Designing a nanobody against a bacterial acylphosphatase

The starting design is a 115-residue nanobody, modelled against one face of a bacterial acylphosphatase. All structures and outcomes here are model predictions, untested by experiment.

Target sequence: MITRFRLHIQGKVQGVFYRKSAQIHALSLNLKGWVRNLPDGSVEAEIEGDPEACQAMIQWCRQGPPMAQIRDVAVEEIPVCGDTQFIVRK

Starting nanobody: EVQLVESGGGLVQAGESLRLSCAASGSLFNIFMTGWYRQPPGKQREGVAAIFIGDMIDYAESVKGRFAISKANAKNTVYLQMNSLRPEDTAVYYCKVDTSSASYWGQGTQVTVSS

In silico complex, binder last:
Amino acid sequence: MITRFRLHIQGKVQGVFYRKSAQIHALSLNLKGWVRNLPDGSVEAEIEGDPEACQAMIQWCRQGPPMAQIRDVAVEEIPVCGDTQFIVRK
Amino acid sequence: EVQLVESGGGLVQAGESLRLSCAASGSLFNIFMTGWYRQPPGKQREGVAAIFIGDMIDYAESVKGRFAISKANAKNTVYLQMNSLRPEDTAVYYCKVDTSSASYWGQGTQVTVSS
């Protein structure tokens, strides 16, 4: 019923409103988790919720906001964590 | 049903300017992004300029300093002022609106810049 995934998004993905856009899309899909910038210029996220909503979010992450240039999105299923919000994390 | 209609495209010479308009028919709620994309011949659609919620604006690097996005809320219209046009700006230009529940695309307007 509930699944969780870790995403590693590479490309031109920082400084393009990726994290805020991801938060808005995750909330619209009723997903929980978080998104953050990594020091190497990539973005990391964990998303948790309905399996179909998780797959829709993964597909959105491959597109990103208008100025993003996505080179790769690595996806790993991980244990459910029980998050209650979707936040932009430090 | 909401429709986005672009206008203002055409054929111009390099160095000239164009102003694109995108008007929405109908009501849009909870808008978080309004923007312009373009699809050059034989290439994938790419982002050009966007206004996000809170009036935060972003541009593709290739158009910074030449293009300016703006909006007229009273007219439900977004504009793209394109100055110092180059042949590589040749594309079909689309407006897009993202709401909390859906994305809406226009039908596109052709911009052709001759050398």
């Amino acid at each position: 019923m509930i699944t969780r995934f870790r995403l590693h998004i590479q490309g031109k993905v920082q400084g393009v409103f990726y994290r805020k856009s991801a938060q808005i899309h995750a909330l619209s899909l009723n997903l929980k988790g978080w998104v953050r910038n990594l020091p190497d210029g990539s973005v990391e996220a964990e998303i948790e919720g309905d399996p179909e909503a998780c797959q829709a979010m993964i597909q959105w992450c491959r597109q990103g906001p208008p100025m993003a240039q996505i080179r790769d999105v690595a996806v790993e299923e991980i244990p459910v964590c029980g998050d209650t919000q979707f936040i932009v994390r430090k | 049903e909401v429709q986005l209609v672009e206008s203002g495209g055409g054929l111009v010479q390099a160095g000239e300017s164009l102003r694109l308009s995108c008007a929405a028919s109908g009501s849009l709620f909870n808008i978080f992004m309004t923007g312009w994309y373009r699809q050059p011949p034989g290439k994938q659609r790419e982002g050009v300029a966007a206004i996000f919620i809170g009036d935060m604006i972003d541009y593709a690097e290739s158009v910074k300093g030449r293009f300016a996005i703006s909006k007229a809320n009273a007219k439900n219209t977004v504009y793209l002022q394109m100055n110092s046009l180059r042949p590589e700006d040749t594309a079909v230009y689309y407006c897009k609106v993202d709401t909390s529940s859906a994305s809406y695309w226009g039908q596109g307007t052709q911009v052709t810049v001759s050398s």

Numbering runs sequentially along each chain, without an antibody scheme. The nanobody gathers Met33, Tyr37, Ala50 and Phe52 around the target's loop residue Pro66, which also forms a backbone hydrogen bond with framework Gly47. In CDR2, Phe52, Met56 and Asp58 meet target Phe17, with Phe52 also reaching Pro65 and Asp58 reaching Met67. Phe32, in CDR1, rests on the target's helical Ile24 and His25.

Every mutation is in the nanobody, and each trial is compared with the current lead, initially this design.

Trial 1. Problem: What happens with Phe32 to Leu in CDR1 and Phe52 to Ser in CDR2? Solution: Predicted binding is much weaker. The variant has no reliable placement, so its contacts cannot be read. Removing the rings that met target Ile24, His25, Phe17, Pro65 and Pro66 may sacrifice too much nonpolar surface, but their effects cannot be separated.

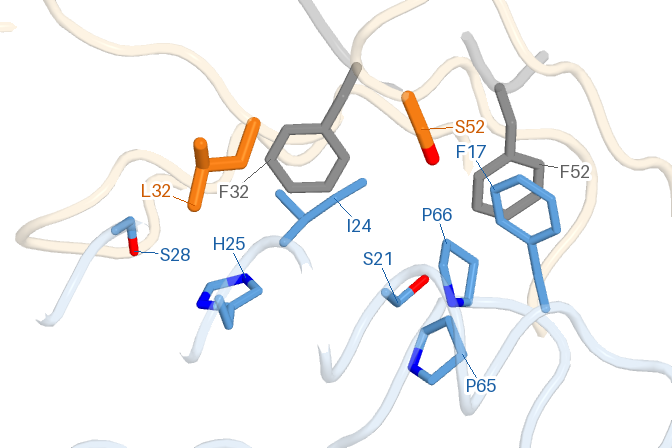
Phe32 to Leu and Phe52 to Ser near target Phe17, Ile24, His25 and Pro66, with old side chains gray, new ones orange and target residues blue. These views use one predicted model apiece and draw its polar contacts as dashes; some don't hold up in repeat predictions, and the text doesn't count them.

Trial 2. Problem: How does Phe32 to Met fare alongside Asp98 to Gln in CDR3? Solution: Predicted binding is about unchanged, and the lead stays. Met32 trades target Ile24 and His25 for Ser28, while Gln98 lies against His25 and Trp60, where Asp98 only grazed His25. These shifts, with some new CDR2 contacts, may roughly cancel.

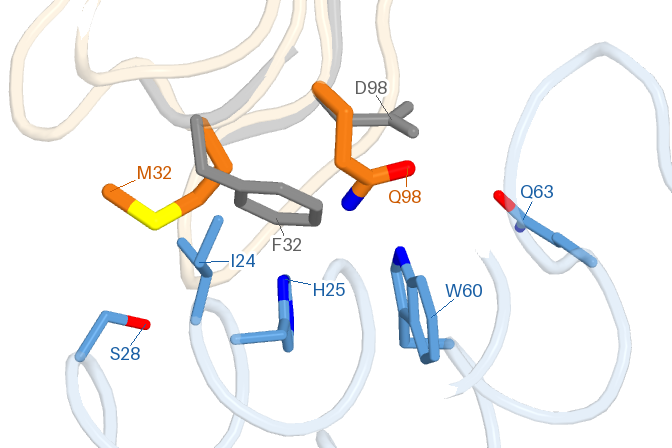
Phe32 to Met and Asp98 to Gln near target Ile24, His25, Ser28 and Trp60, with the old binder overlaid on the new pose.

Trial 3. Problem: What follows from Phe52 to Trp and Asp98 to Met? Solution: The calculation strongly disfavors the pair and finds no dependable pose. Tryptophan might crowd the space by target Phe17, Pro65 and Pro66, or methionine might be unsuitable near His25. Neither is adopted.

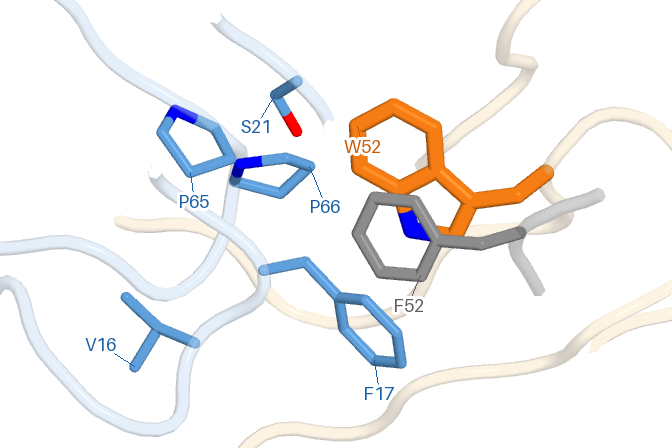
Phe52 to Trp near target Phe17, Pro65 and Pro66.

Trial 4. Problem: What about Phe32 to Leu, Asp58 to Met and, in CDR3, Ser101 to Phe? Solution: This is a far better predicted binder, and all three mutations enter the current lead. Ser101 had no consistent partner, whereas Phe101 covers target Leu29, Glu52, Ala53 and Ala56, a largely nonpolar helical patch suited to a ring. Leu32 keeps Ile24 and His25 and adds Ser28. Met58 gives up Met67 but offers Phe17 an uncharged neighbor. The nanobody's Ser100 and Lys96 also gain hydrogen bonds to target Ser28 and Gln63, respectively. No single mutation can claim the gain.

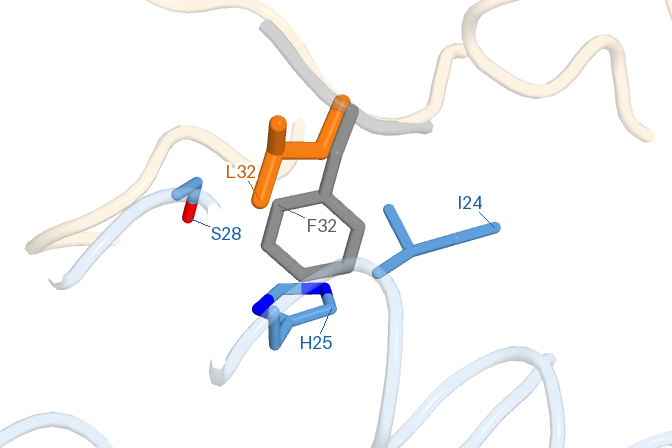
Phe32 to Leu near target Ile24, His25 and Ser28, with the old binder overlaid on the new pose.

Trial 5. Problem: What does Ser103 to Met do in CDR3? Solution: It is predicted to stabilize the complex and joins the current lead. Serine hydrogen-bonded to target Gln63; methionine lies along Gln59, Trp60 and Gln63. The nanobody's Lys96 also loses its bond to Gln63, while Gly47 regains its backbone bond to Pro66. Covering this helix with a flexible nonpolar chain plausibly outweighs the lost polar contacts.

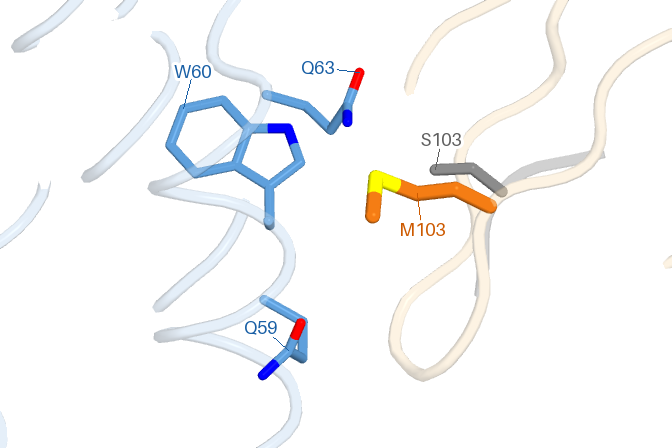
Ser103 to Met beside target Gln59, Trp60 and Gln63.

Trial 6. Problem: How does Met56 to Phe in CDR2 compare? Solution: The calculation has no real preference, so Met56 stays. Either side chain touches target Phe17, suggesting that a ring supplies little that methionine does not.

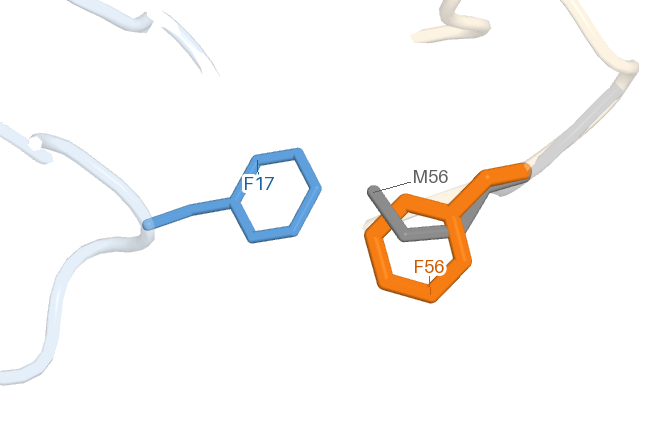
Met56 to Phe beside target Phe17.

Trial 7. Problem: And Met56 to Tyr? Solution: Predicted binding stays about level, as does the lead. Tyrosine also meets target Phe17, and its hydroxyl finds no target partner. Elsewhere, the nanobody's Phe52 recovers Pro65 and Lys96 recovers Gln63, while Met103 loses Gln59. Position 56 appears tolerant of large side chains.

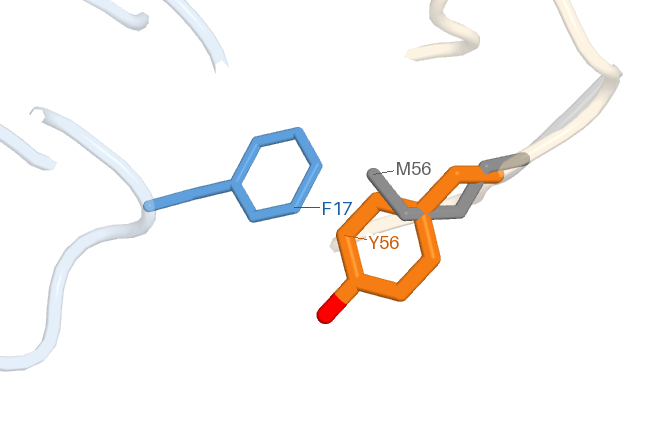
Met56 to Tyr beside target Phe17.

Trial 8. Problem: What comes of Leu32 to Phe with Phe101 to Asn? Solution: The result is a much poorer predicted binder and is set aside. Phe32 keeps target Ile24 and His25, exchanging Ser28 for Trp60. Small, polar Asn101 only brushes Ser28 and Leu29, leaving the ring's patch uncovered, a likely cost. The nanobody also loses hydrogen bonds from Gly47 to Pro66, Asp98 to Trp60 and Ser100 to Ser28.

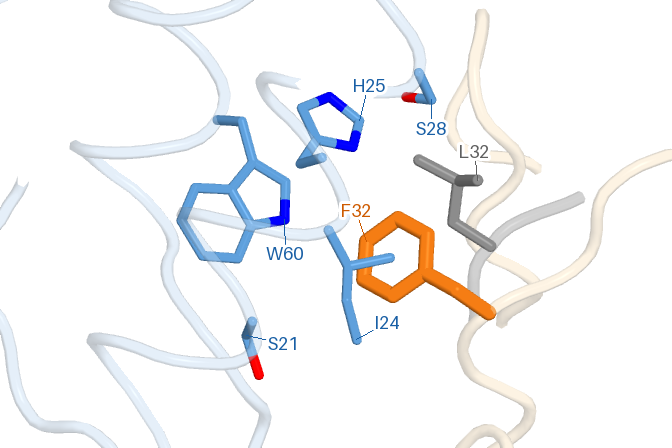
Leu32 to Phe near target Ile24, His25, Ser28 and Trp60.

Trial 9. Problem: What is the effect of Ser100 to Asn and Phe101 to Pro? Solution: Together they are predicted to destabilize the complex greatly, so both are dropped. Asn100 keeps target Leu29 and still hydrogen-bonds to Ser28, through that residue's backbone. Pro101 retains only a glancing contact with Ala56. Lost coverage seems the likelier cause, though proline may also constrain CDR3.

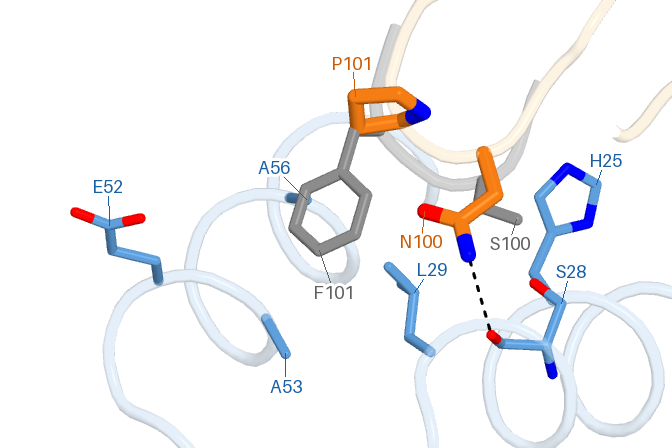
Ser100 to Asn and Phe101 to Pro near target Ser28, Leu29, Glu52, Ala53 and Ala56.

Trial 10. Problem: How do Leu32 to His, Phe52 to Ile and, in CDR2, Tyr59 to Arg fare? Solution: Predicted binding is far weaker, and none is kept. His32 hydrogen-bonds to target Ser28 but leaves Ile24 and His25. Ile52 loses Phe17 and Pro66 without finding a steady replacement. Arg59, like tyrosine, only skims Met67. The nanobody's Gly47 and Asp98 lose their hydrogen bonds too, so the cost may be spread widely.

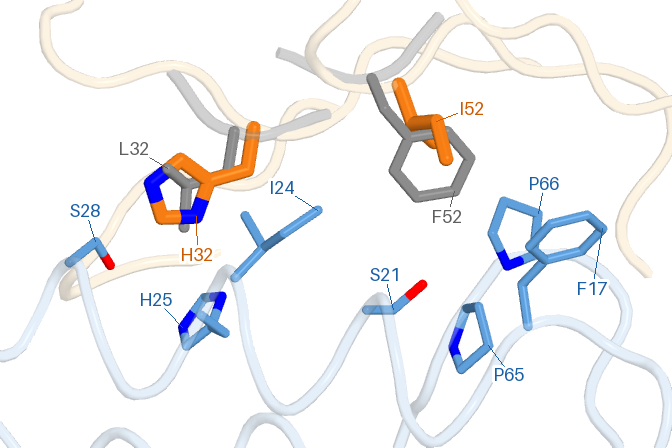
Leu32 to His and Phe52 to Ile near target Phe17, Ile24, His25, Ser28 and Pro66.

Trial 11. Problem: What happens with Phe52 to Val and Phe101 to Trp? Solution: Predicted binding hardly moves, and the lead stands. Trp101 covers the same target residues as phenylalanine: Leu29, Glu52, Ala53 and Ala56. Val52 leaves Phe17 and Pro66 and just reaches Ile24. The ring at 52 may be dispensable in this design, unless tryptophan offsets its loss.

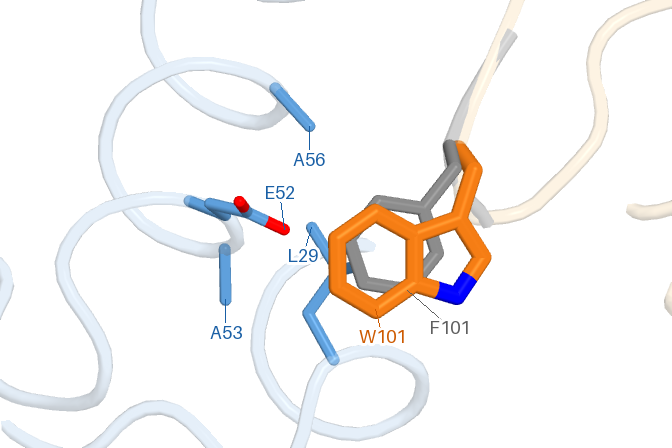
Phe101 to Trp beside target Leu29, Glu52, Ala53 and Ala56.

Trial 12. Problem: What does Asp98 to Ser do alone? Solution: It is strongly disfavored by the calculation, and no trustworthy pose emerges. In the current lead, Asp98 hydrogen-bonds to target Trp60, presumably accepting from the ring NH. Serine may be too short to do so. Asp98 stays, although trial 2 tolerated glutamine in a different setting, before this bond had formed.

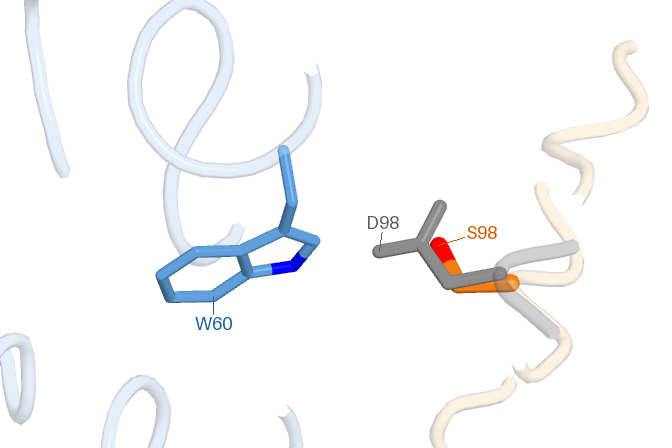
Asp98 to Ser beside target Trp60.

Trial 13. Problem: What follows from Phe52 to Gln with Tyr59 to Arg? Solution: Predicted binding is stronger, and both enter the current lead. Gln52 leaves target Phe17 and Pro66 to lie against Ser21 and Ile24, its amide well suited to the hydrogen bond it makes with Ser21. The nanobody's Met58 now reaches Pro66. Arg59 remains marginal at Met67, so the contacts point toward glutamine, but the mutations are not separated.

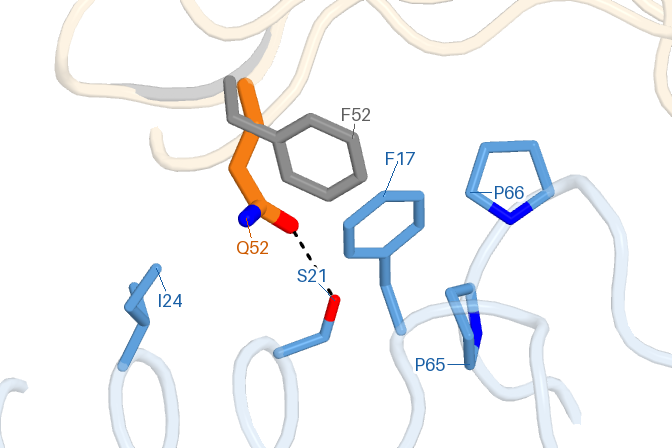
Phe52 to Gln near target Phe17, Ser21, Ile24 and Pro66.

Trial 14. Problem: How do Asp98 to Glu and Ser100 to Arg compare? Solution: They make a much poorer predicted binder and are discarded. Glu98 keeps the hydrogen bond to target Trp60 and adds one to His25. Arg100 touches Ser28 and Leu29 without serine's hydrogen bond, and the nanobody's Phe101 loses Ala53. Longer side chains may displace CDR3, though the contacts do not fully explain so large a drop.

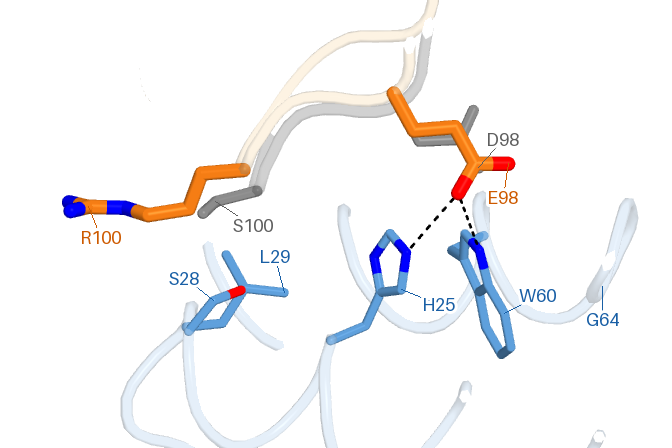
Asp98 to Glu and Ser100 to Arg near target His25, Ser28, Leu29 and Trp60.

Trial 15. Problem: What about Asp98 to Thr, Ser100 to Ala and Phe101 to Asn? Solution: The calculation heavily disfavors the set, leaving the lead in place. Thr98 loses the hydrogen bond to target Trp60. Ala100 keeps Leu29 and bonds to His25 through its own backbone, but loses the bond to Ser28. Asn101 scarcely meets Leu29 and Ala56. Each of these losses could contribute.

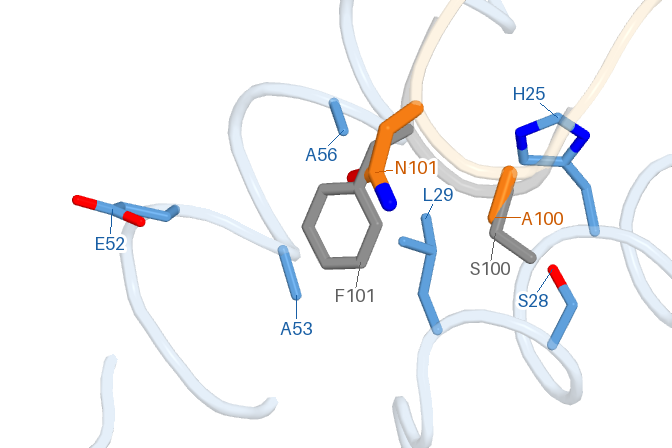
Ser100 to Ala and Phe101 to Asn near target His25, Ser28, Leu29 and Ala56.

Trial 16. Problem: What comes of Ser100 to Gly with Phe101 to Leu? Solution: A large destabilization of the complex is predicted, and neither is retained. Gly100 has no hydroxyl for target Ser28. Leu101 keeps Leu29 but misses Glu52, Ala53 and Ala56. Nonpolar character alone may be insufficient at 101, although glycine could also loosen the loop.

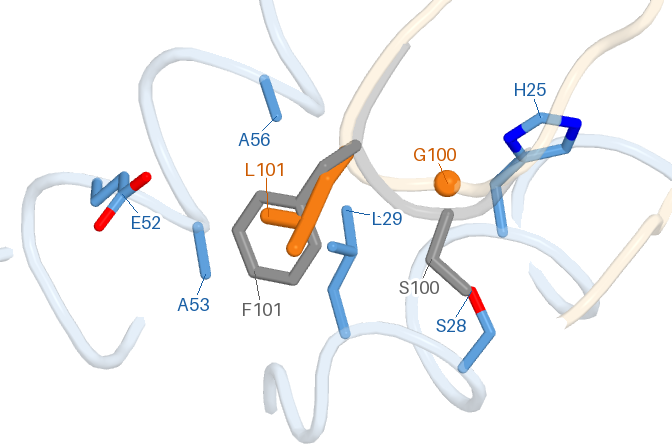
Ser100 to Gly and Phe101 to Leu near target Ser28, Leu29, Glu52, Ala53 and Ala56.

Trial 17. Problem: What is the effect of Phe101 to Asn and Met103 to Asp? Solution: Predicted binding is much weaker, so the lead is unchanged. The variant cannot be placed with confidence. Short polar groups replace the side chains covering the target's Leu29 patch and its Gln59, Trp60 and Gln63 surface, plausibly costing CDR3 its nonpolar footing.

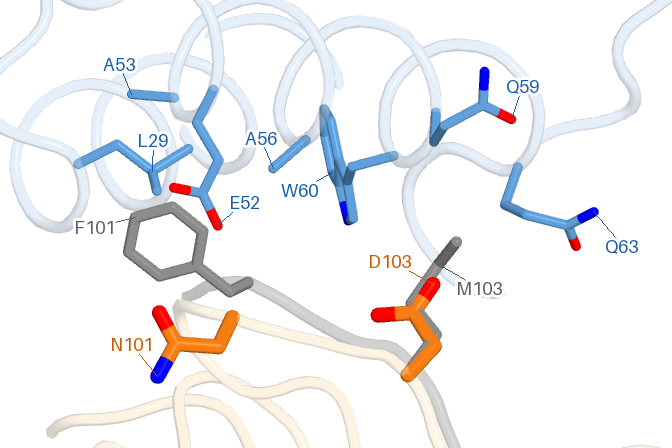
Phe101 to Asn and Met103 to Asp near target Leu29, Ala56, Gln59, Trp60 and Gln63, with the variant overlaid on the earlier design's pose.

The best design overall comes from trial 13 and carries Leu32, Gln52, Met58, Arg59, Phe101 and Met103. It is a far better predicted binder than the start, with a confidently modelled interface.

Final nanobody: EVQLVESGGGLVQAGESLRLSCAASGSLFNILMTGWYRQPPGKQREGVAAIQIGDMIMRAESVKGRFAISKANAKNTVYLQMNSLRPEDTAVYYCKVDTSFAMYWGQGTQVTVSS

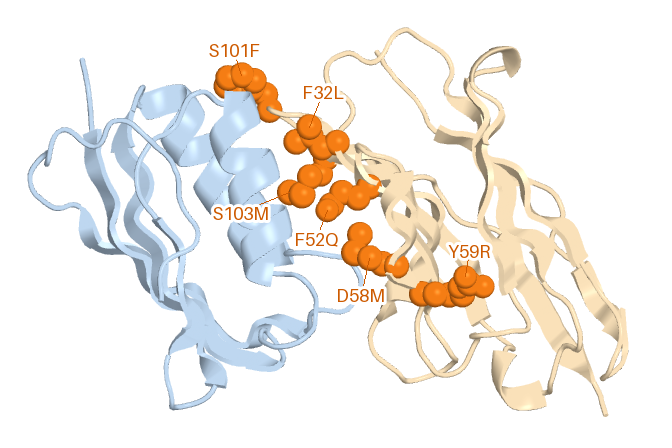
The whole final complex, with the target pale blue, the nanobody pale orange and side chains that differ from the start as orange spheres.

What, then, does this target want? The predictions favor a CDR3 that covers its helices: a large aromatic at nanobody position 101 over target Leu29, Glu52, Ala53 and Ala56, and methionine at 103 along Gln59, Trp60 and Gln63. Beside these, they favor short hydrogen-bonding side chains, Asp98 for target Trp60 and Ser100 for Ser28.

Elsewhere, the favored design puts Leu32 against target His25 and Ser28, and Gln52 against Ser21 and Ile24. Target Phe17 meets Met58 and position 56, where methionine, phenylalanine and tyrosine fare alike. The nanobody's Met33, Tyr37, Ala50 and Met58 surround target Pro66, with Gly47 supplying a backbone hydrogen bond.

The predictions argue against serine at 98 and, less directly because other mutations accompanied them, against asparagine, proline or leucine at 101 and lengthening 98 and 100 together. They favor hydrogen bonds that preserve the surrounding nonpolar contacts.